# Fitting a nanobody to the leucines and lysines of TusA

A protein surface that mixes grease with positive charge asks two things of a binder. Its hydrophobic side chains need a close-fitting cover, while the charged tips of its lysines and arginines need water or a polar partner. The sulfurtransferase TusA from Rhodobacterales has such a site, where a leucine-rich loop and helix run into a cluster of basic residues.

The binder here is a 119-residue nanobody. A script picks the substitutions, and each mutant is made from and compared with the best design so far, the incumbent. Nothing was tested at the bench, so every structure and every change in binding is a computed prediction.

Target sequence: MDSVETIDATGLLCPLPVLKLRKRLKSLAPGDCIEMLADDPAAIVDVPHFCTEAGHELLAATEKSGVQVYIVRKAVADIPTP

Starting nanobody: QVKLQESGGGLVQPGGSLRLSCASSVPLDLFNRDGWYRQAPGKQRELVAGIDDGGGTNYADSVKGRFTISRDDAKNTVFLQMNSLTTEDTAVYYCNARFEDDDFKIPYWGQGTQVTVSS

Numbering runs sequentially along each chain and follows no antibody scheme. Target residues are always identified as such, and all others belong to the nanobody.

At the start, framework residues Q1 and V2 join L30 of CDR1 in covering the area around target L12, L13 and L16. Target K23 forms hydrogen bonds with the CDR1 backbone and a salt bridge with D53 of CDR2. In CDR3, F99, F104 and I106 gather around target L19, while D101 pairs with target R22 and K26.

## D101Y

D101Y, compared with the starting design, is predicted to reduce affinity for the target. The CDR3 aspartate forms salt bridges with target R22 and K26, whereas the tyrosine mutant cannot be placed on TusA with confidence. A bulky, neutral ring is probably a poor replacement for a carboxylate beside these positive charges. D101 stays.

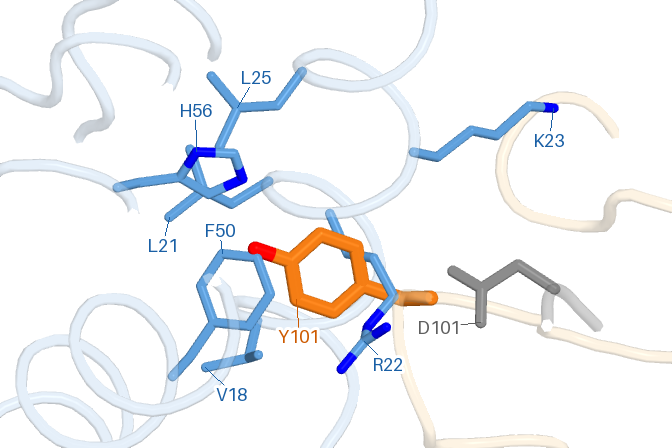
D101Y laid onto the earlier design's pose, with the old side chain gray, the new one orange and target residues, including V18, R22, K23 and F50, blue. Throughout, dashed lines are the polar contacts of just the one model drawn; a bond that most other predictions lack is treated as absent in the text.

## D103L

Next to the incumbent, the D103L mutant is predicted to bind the target better. This CDR3 aspartate only grazes target R22, but leucine rests against both R22 and A54 of the target. Arginine has a hydrocarbon stem as well as a charged tip, which may be why a nonpolar neighbor suits it.

Elsewhere, D102 gains a salt bridge to target R22, F104 reaches target V18, and D53 settles against target K23. D103L is carried forward.

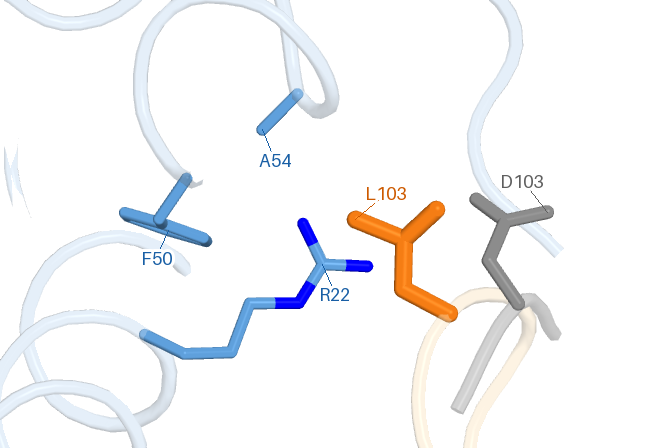
D103L beside target R22, F50 and A54.

## L30I

L30I is a probable improvement in modelled binding. In CDR1, leucine touches target L12, L16 and K20. Isoleucine keeps the target's leucines and lets go of the lysine, while neighboring F31 gains contact with target L16. Moving the side chain's branch closer to the backbone may let the loop fit this hydrophobic patch more snugly. L30I joins the incumbent.

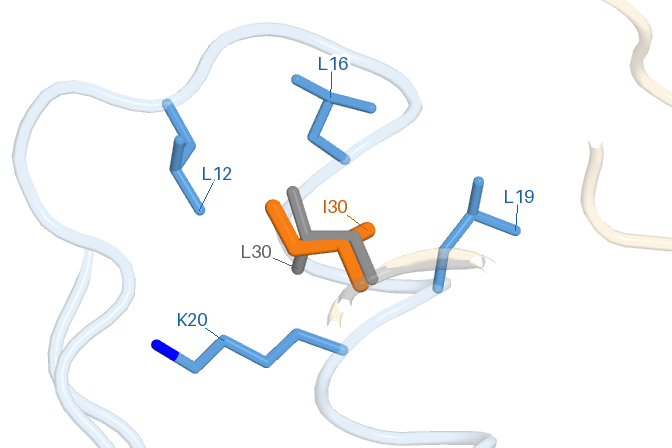
L30I with target L12, L16, L19 and K20.

## F104I

According to the prediction, F104I makes the binder much worse at holding the target. The CDR3 phenylalanine spans target V18, L19, R22 and F50, and isoleucine retains only the arginine. Q1 also loses its hold on target G11 and L13. The smaller side chain apparently cannot reach the hydrophobic surface that the ring covers, so F104 stays.

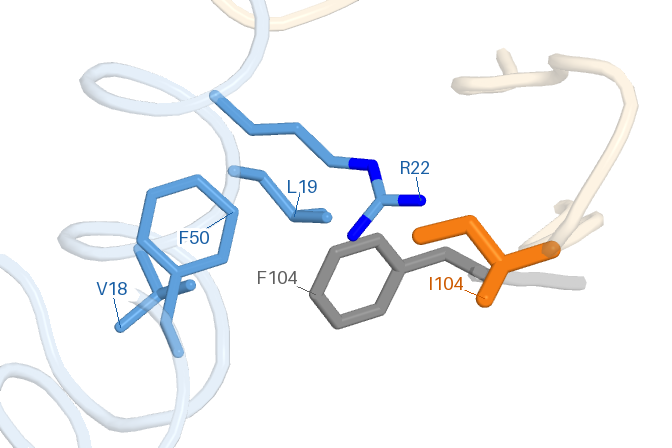
F104I with target V18, L19, R22 and F50.

## N32L/I106Y

The N32L/I106Y mutant may well bind far less tightly than the incumbent, the prediction suggests. Beforehand, N32 in CDR1 brushes target K23, and I106 in CDR3 lies against target P15 and L19. With both replaced, no reliable bound arrangement emerges. This mutant alone cannot say which substitution is responsible, and neither is kept.

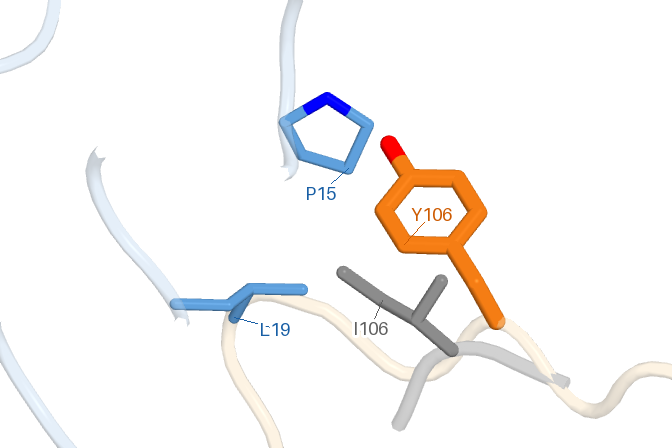
The I106Y substitution of N32L/I106Y, near target P15 and L19.

## D102E/I106Y

Given D102E/I106Y, the binder is expected to hold the target about as well as before. In CDR3, the longer glutamate keeps the salt bridge to target R22 and adds one to target K26. Tyrosine covers target P15 and L19, as isoleucine does. However, Q1 loses its hydrogen bonds to the target backbone, and F31 leaves target L16.

Gains and losses may cancel. Tyrosine is tolerable at position 106, at least in this company, but the incumbent is unchanged.

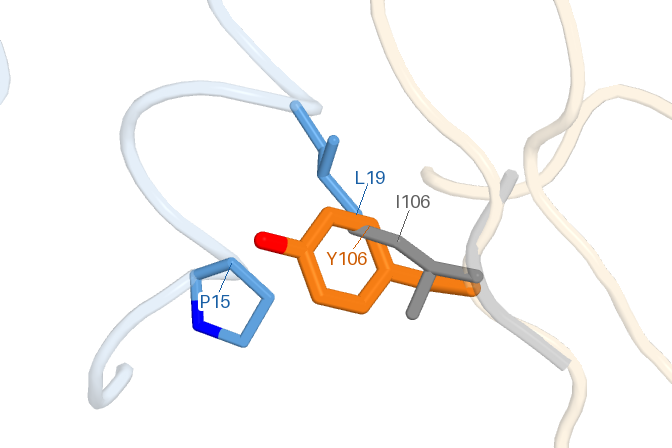
The I106Y substitution of D102E/I106Y, near target P15 and L19.

## N32L

N32L on its own is predicted to reduce affinity sharply relative to the incumbent. The asparagine makes only glancing contact with target K23, yet the leucine mutant has no dependable placement on TusA. So faint a contact does not explain so large a loss. The substitution is dropped, and it could be enough to account for the N32L/I106Y result.

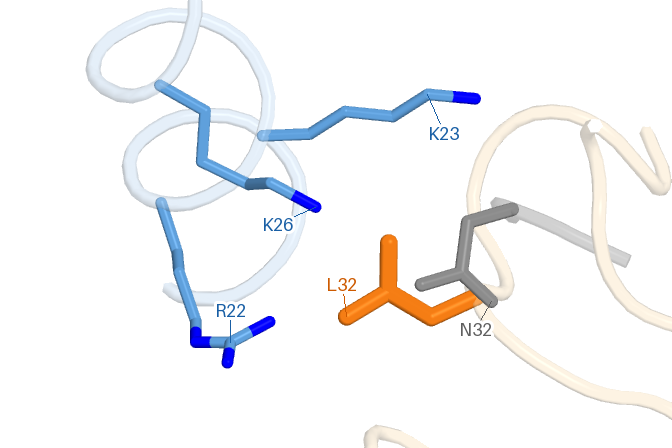
N32L near target R22, K23 and K26.

## G56S

Next to the incumbent, the G56S mutant is computed to bind about equally well. Neither glycine nor serine makes lasting contact with TusA from this CDR2 position, so the small polar addition presumably has little to act on. The incumbent keeps G56.

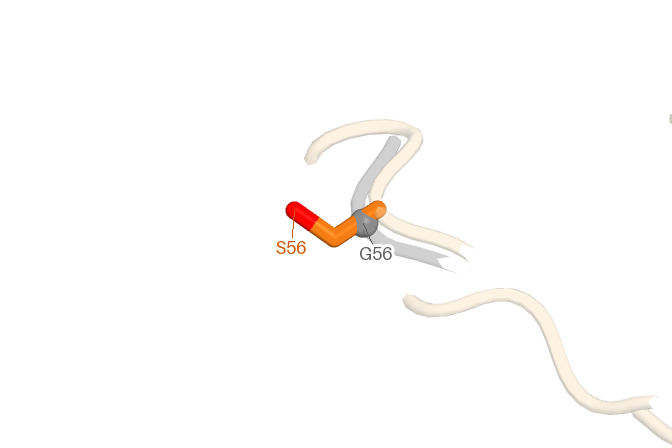
G56S, with no target residue close enough to be drawn.

## Y108E

Y108E is a probable impairment to predicted binding. The CDR3 tyrosine skims target P15 and L16, while glutamate finds no steady partner. I30 picks up target L19, but Q1 loses its hydrogen bond to target G11 and D53 no longer lies snugly against target K23. Although the site is basic, this position faces its nonpolar part, where an acid likely has little to offer. Y108 stays.

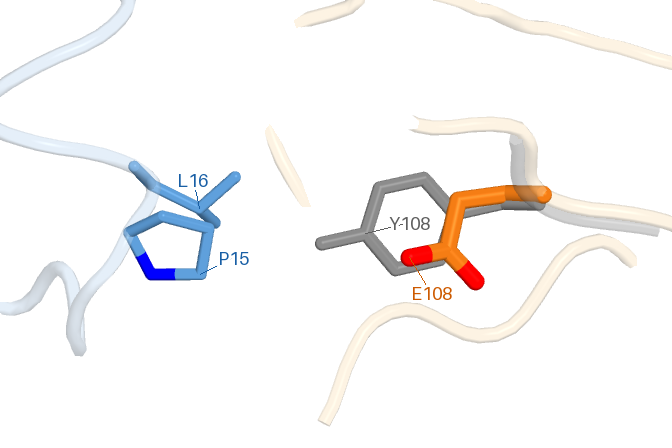
Y108E near target P15 and L16.

## I106L

According to the prediction, I106L leaves the binder worse at holding the target. Both isomers contact target P15 and L19 from CDR3. The visible changes are in CDR1, where I30 gains target L19 and F31 loses target L16. These contacts do not clearly explain the decline, and I106 is retained.

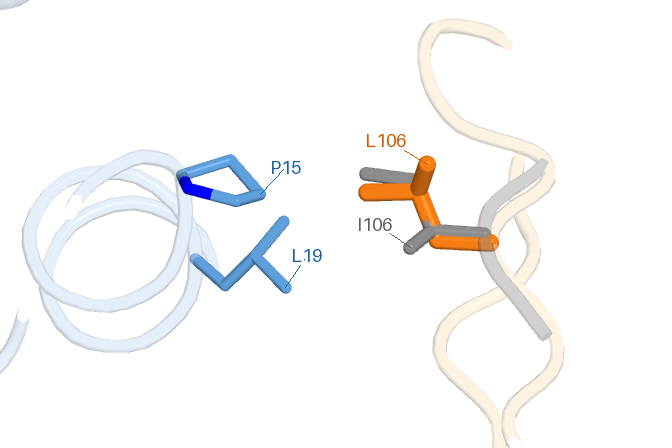
I106L beside target P15 and L19.

## N32L/F104I

As modelled, N32L/F104I may well bind much less tightly than the incumbent. It replaces both the asparagine near target K23 and the ring covering target V18, L19, R22 and F50, and no trustworthy complex results. Each substitution is already damaging alone in this background, and neither rescues the other. The pair is discarded.

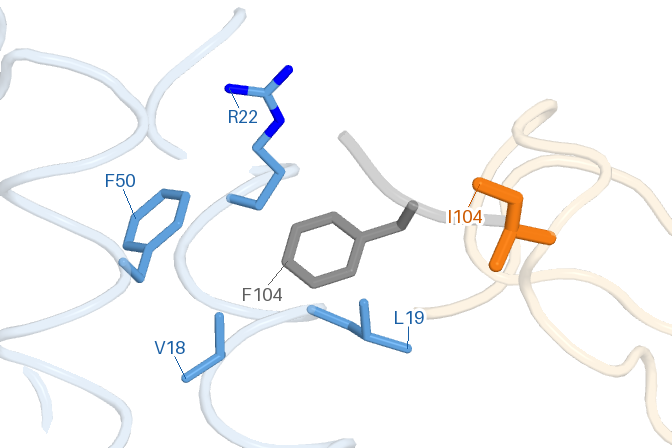
F104I from N32L/F104I, laid onto the earlier design's pose with target V18, L19, R22 and F50.

## D29L

If the binder is given D29L, it is expected to bind the target worse. This CDR1 residue hydrogen-bonds to target K23 through its backbone, and leucine preserves that bond, so direct contacts do not explain the loss. Aspartate may help shape the loop or complement the nearby positive charge. D29 stays.

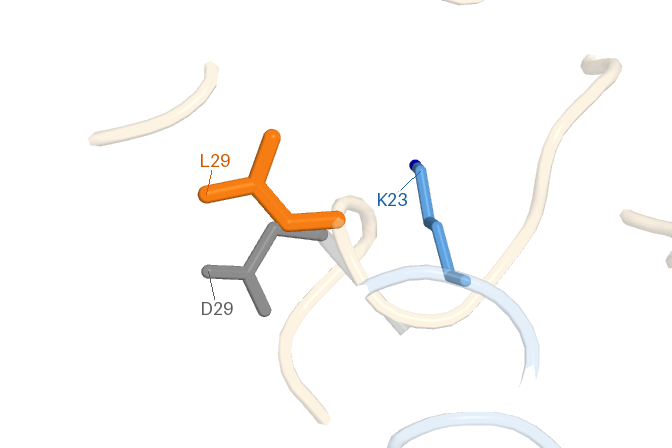
D29L beside target K23.

## F104I/P107D

F104I/P107D, compared with the incumbent, is predicted to reduce affinity greatly. Isoleucine again keeps target R22 while giving up target V18, L19 and F50. Position 107, also in CDR3, has no stable contact as either proline or aspartate. Packing by F31 and D53 is lost too, along with the bridge from D101 to target K26. F104I alone causes a large drop, so the effect of P107D is unclear. Neither is adopted.

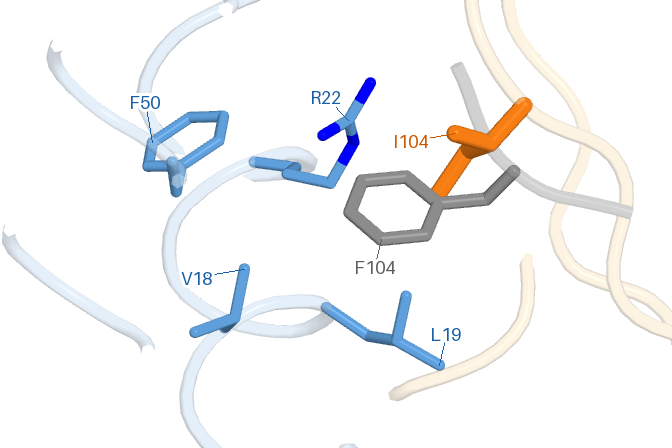
F104I from F104I/P107D, with target V18, L19, R22 and F50.

## L103Y

Next to the incumbent, the L103Y mutant has weaker predicted binding. Tyrosine meets the same target residues as leucine, R22 and A54, while F31 slips off target L16. A compact aliphatic group may fit this CDR3 position better than a long ring with a polar tip, though the contacts offer little direct evidence. L103 remains.

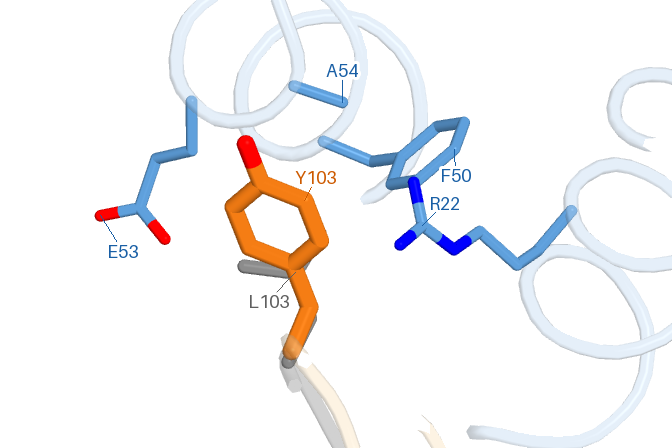
L103Y with target R22, F50, E53 and A54.

## F104I/K105R

F104I/K105R is a probable severe impairment to computed binding. Position 104 once more retains only target R22, and its CDR3 neighbor at 105 makes no sustained contact as lysine or arginine. I30 gains target L19, but Q1 detaches from target G11 and L13, and the nanobody's R71 comes near the like charge of target K23. The missing ring is probably explanation enough, and the incumbent stands.

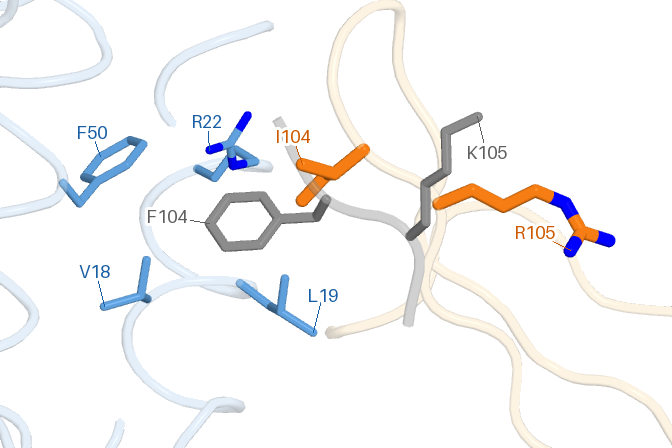
F104I/K105R with target V18, L19, R22 and F50.

## N32L/D102E

According to the prediction, N32L/D102E makes the binder better at holding the target. Where asparagine hardly reaches target K23, leucine now lies against it, plausibly along the lysine's hydrocarbon stem. Glutamate at 102 maintains the salt bridge to target R22.

N32L alone is strongly unfavorable, so its effect evidently depends on position 102. Perhaps the longer acid lets CDR3 keep its bridge while CDR1 accommodates the leucine, but the contacts do not establish that. D102E has no test of its own, so the credit belongs to the pair. Both enter the incumbent.

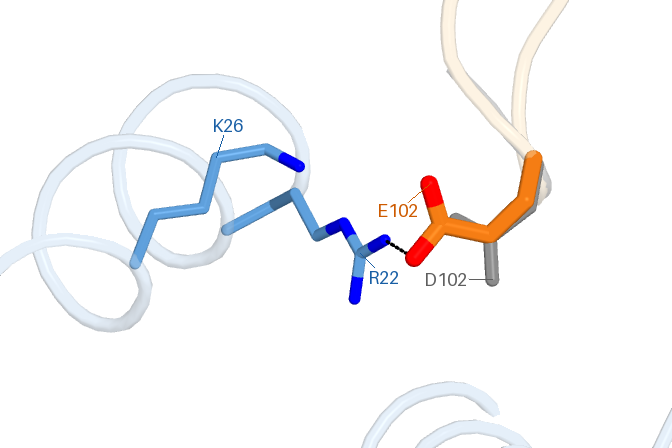
D102E from N32L/D102E, with target R22 and K26.

## D29N/L103N

The D29N/L103N mutant may well bind far less tightly than the new incumbent, going by the prediction. D29 offers its backbone to target K23 and L103 rests on target R22 and A54, but with asparagine at both positions the binding geometry becomes uncertain. The lost CDR1 charge, the lost CDR3 hydrophobic contact or both could be responsible. Neither substitution is kept.

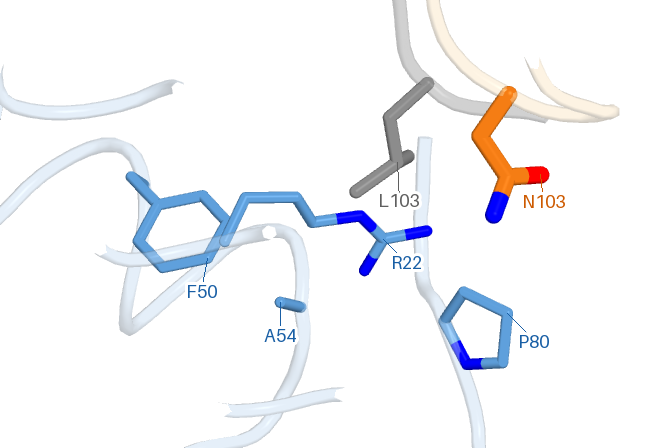
L103N from D29N/L103N, laid onto the earlier design's pose near target R22, F50 and A54.

## D29E

Given D29E, the binder is expected to bind the target much worse. Aspartate's backbone bonds to target K23, whereas the glutamate mutant yields no convincing complex. Because the charge is unchanged, charge alone cannot be what this position needs. Together with D29L, the result suggests that CDR1 depends on aspartate's short, polar shape. D29 is retained.

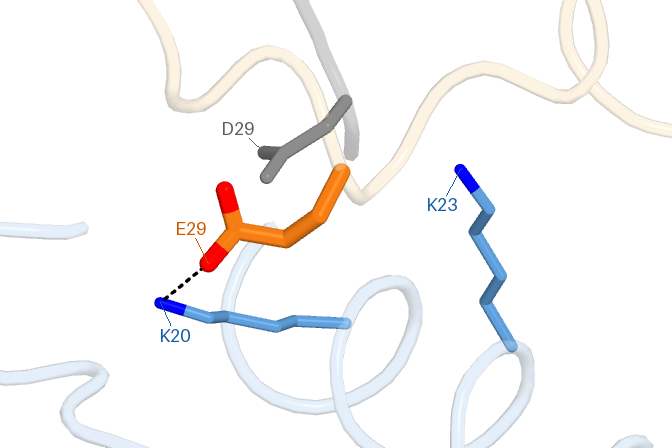
D29E near target K20 and K23.

## E102L/F104Y

E102L/F104Y, compared with the incumbent, is predicted to reduce affinity steeply. In the incumbent's CDR3, E102 pairs with target R22 and F104 covers target V18, L19, R22 and F50. The mutant cannot be positioned reliably. Leucine cannot form the salt bridge, and tyrosine may push a hydroxyl into nonpolar surroundings, but their effects cannot be separated here. Both are rejected.

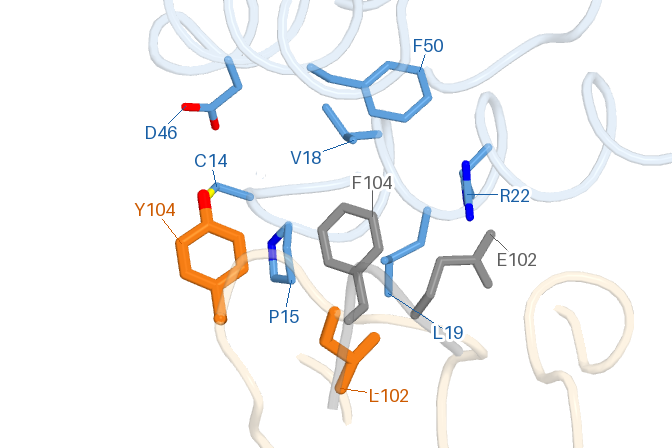
E102L/F104Y laid onto the earlier design's pose, with target residues including V18, L19, R22, D46 and F50.

## The best design: L30I/N32L/D102E/D103L

The last incumbent is the best overall. It is predicted to bind far better than the starting nanobody, and its interface is modelled with confidence.

Final sequence: QVKLQESGGGLVQPGGSLRLSCASSVPLDIFLRDGWYRQAPGKQRELVAGIDDGGGTNYADSVKGRFTISRDDAKNTVFLQMNSLTTEDTAVYYCNARFEDELFKIPYWGQGTQVTVSS

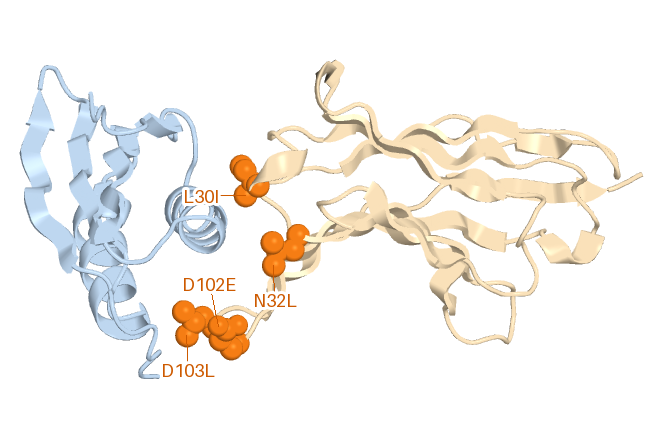
The final complex, with the target pale blue, the binder pale orange and the side chains of L30I/N32L/D102E/D103L as orange spheres.

## What TusA wants from a binder

The predictions favor a closely fitted hydrophobic center. Phenylalanine at 104 spans target V18, L19, R22 and F50, supported by F99 and I106 around target L19. In CDR1, V26, I30 and F31 cover the patch formed by target L12 and L16. Shape matters even between isomers, with isoleucine preferred to leucine at both 30 and 106.

Around the basic cluster, they favor acids for the charged tips and aliphatic groups alongside. D101 pairs with target R22 and K26, E102 with target R22, and D53 with target K23. Leucine does better than aspartate or tyrosine at 103, while leucine at 32 is favored only together with E102. Position 29 does best as aspartate, even though its contact runs through the backbone.

The changes to avoid are shrinking F104 to isoleucine, trading D101's charge for a ring, replacing D29, and placing an acid at 108 beside the target's nonpolar patch. On this site, the predictions reward negative charge where it can reach a basic partner, and hydrophobic side chains where their shape matches the surface beneath.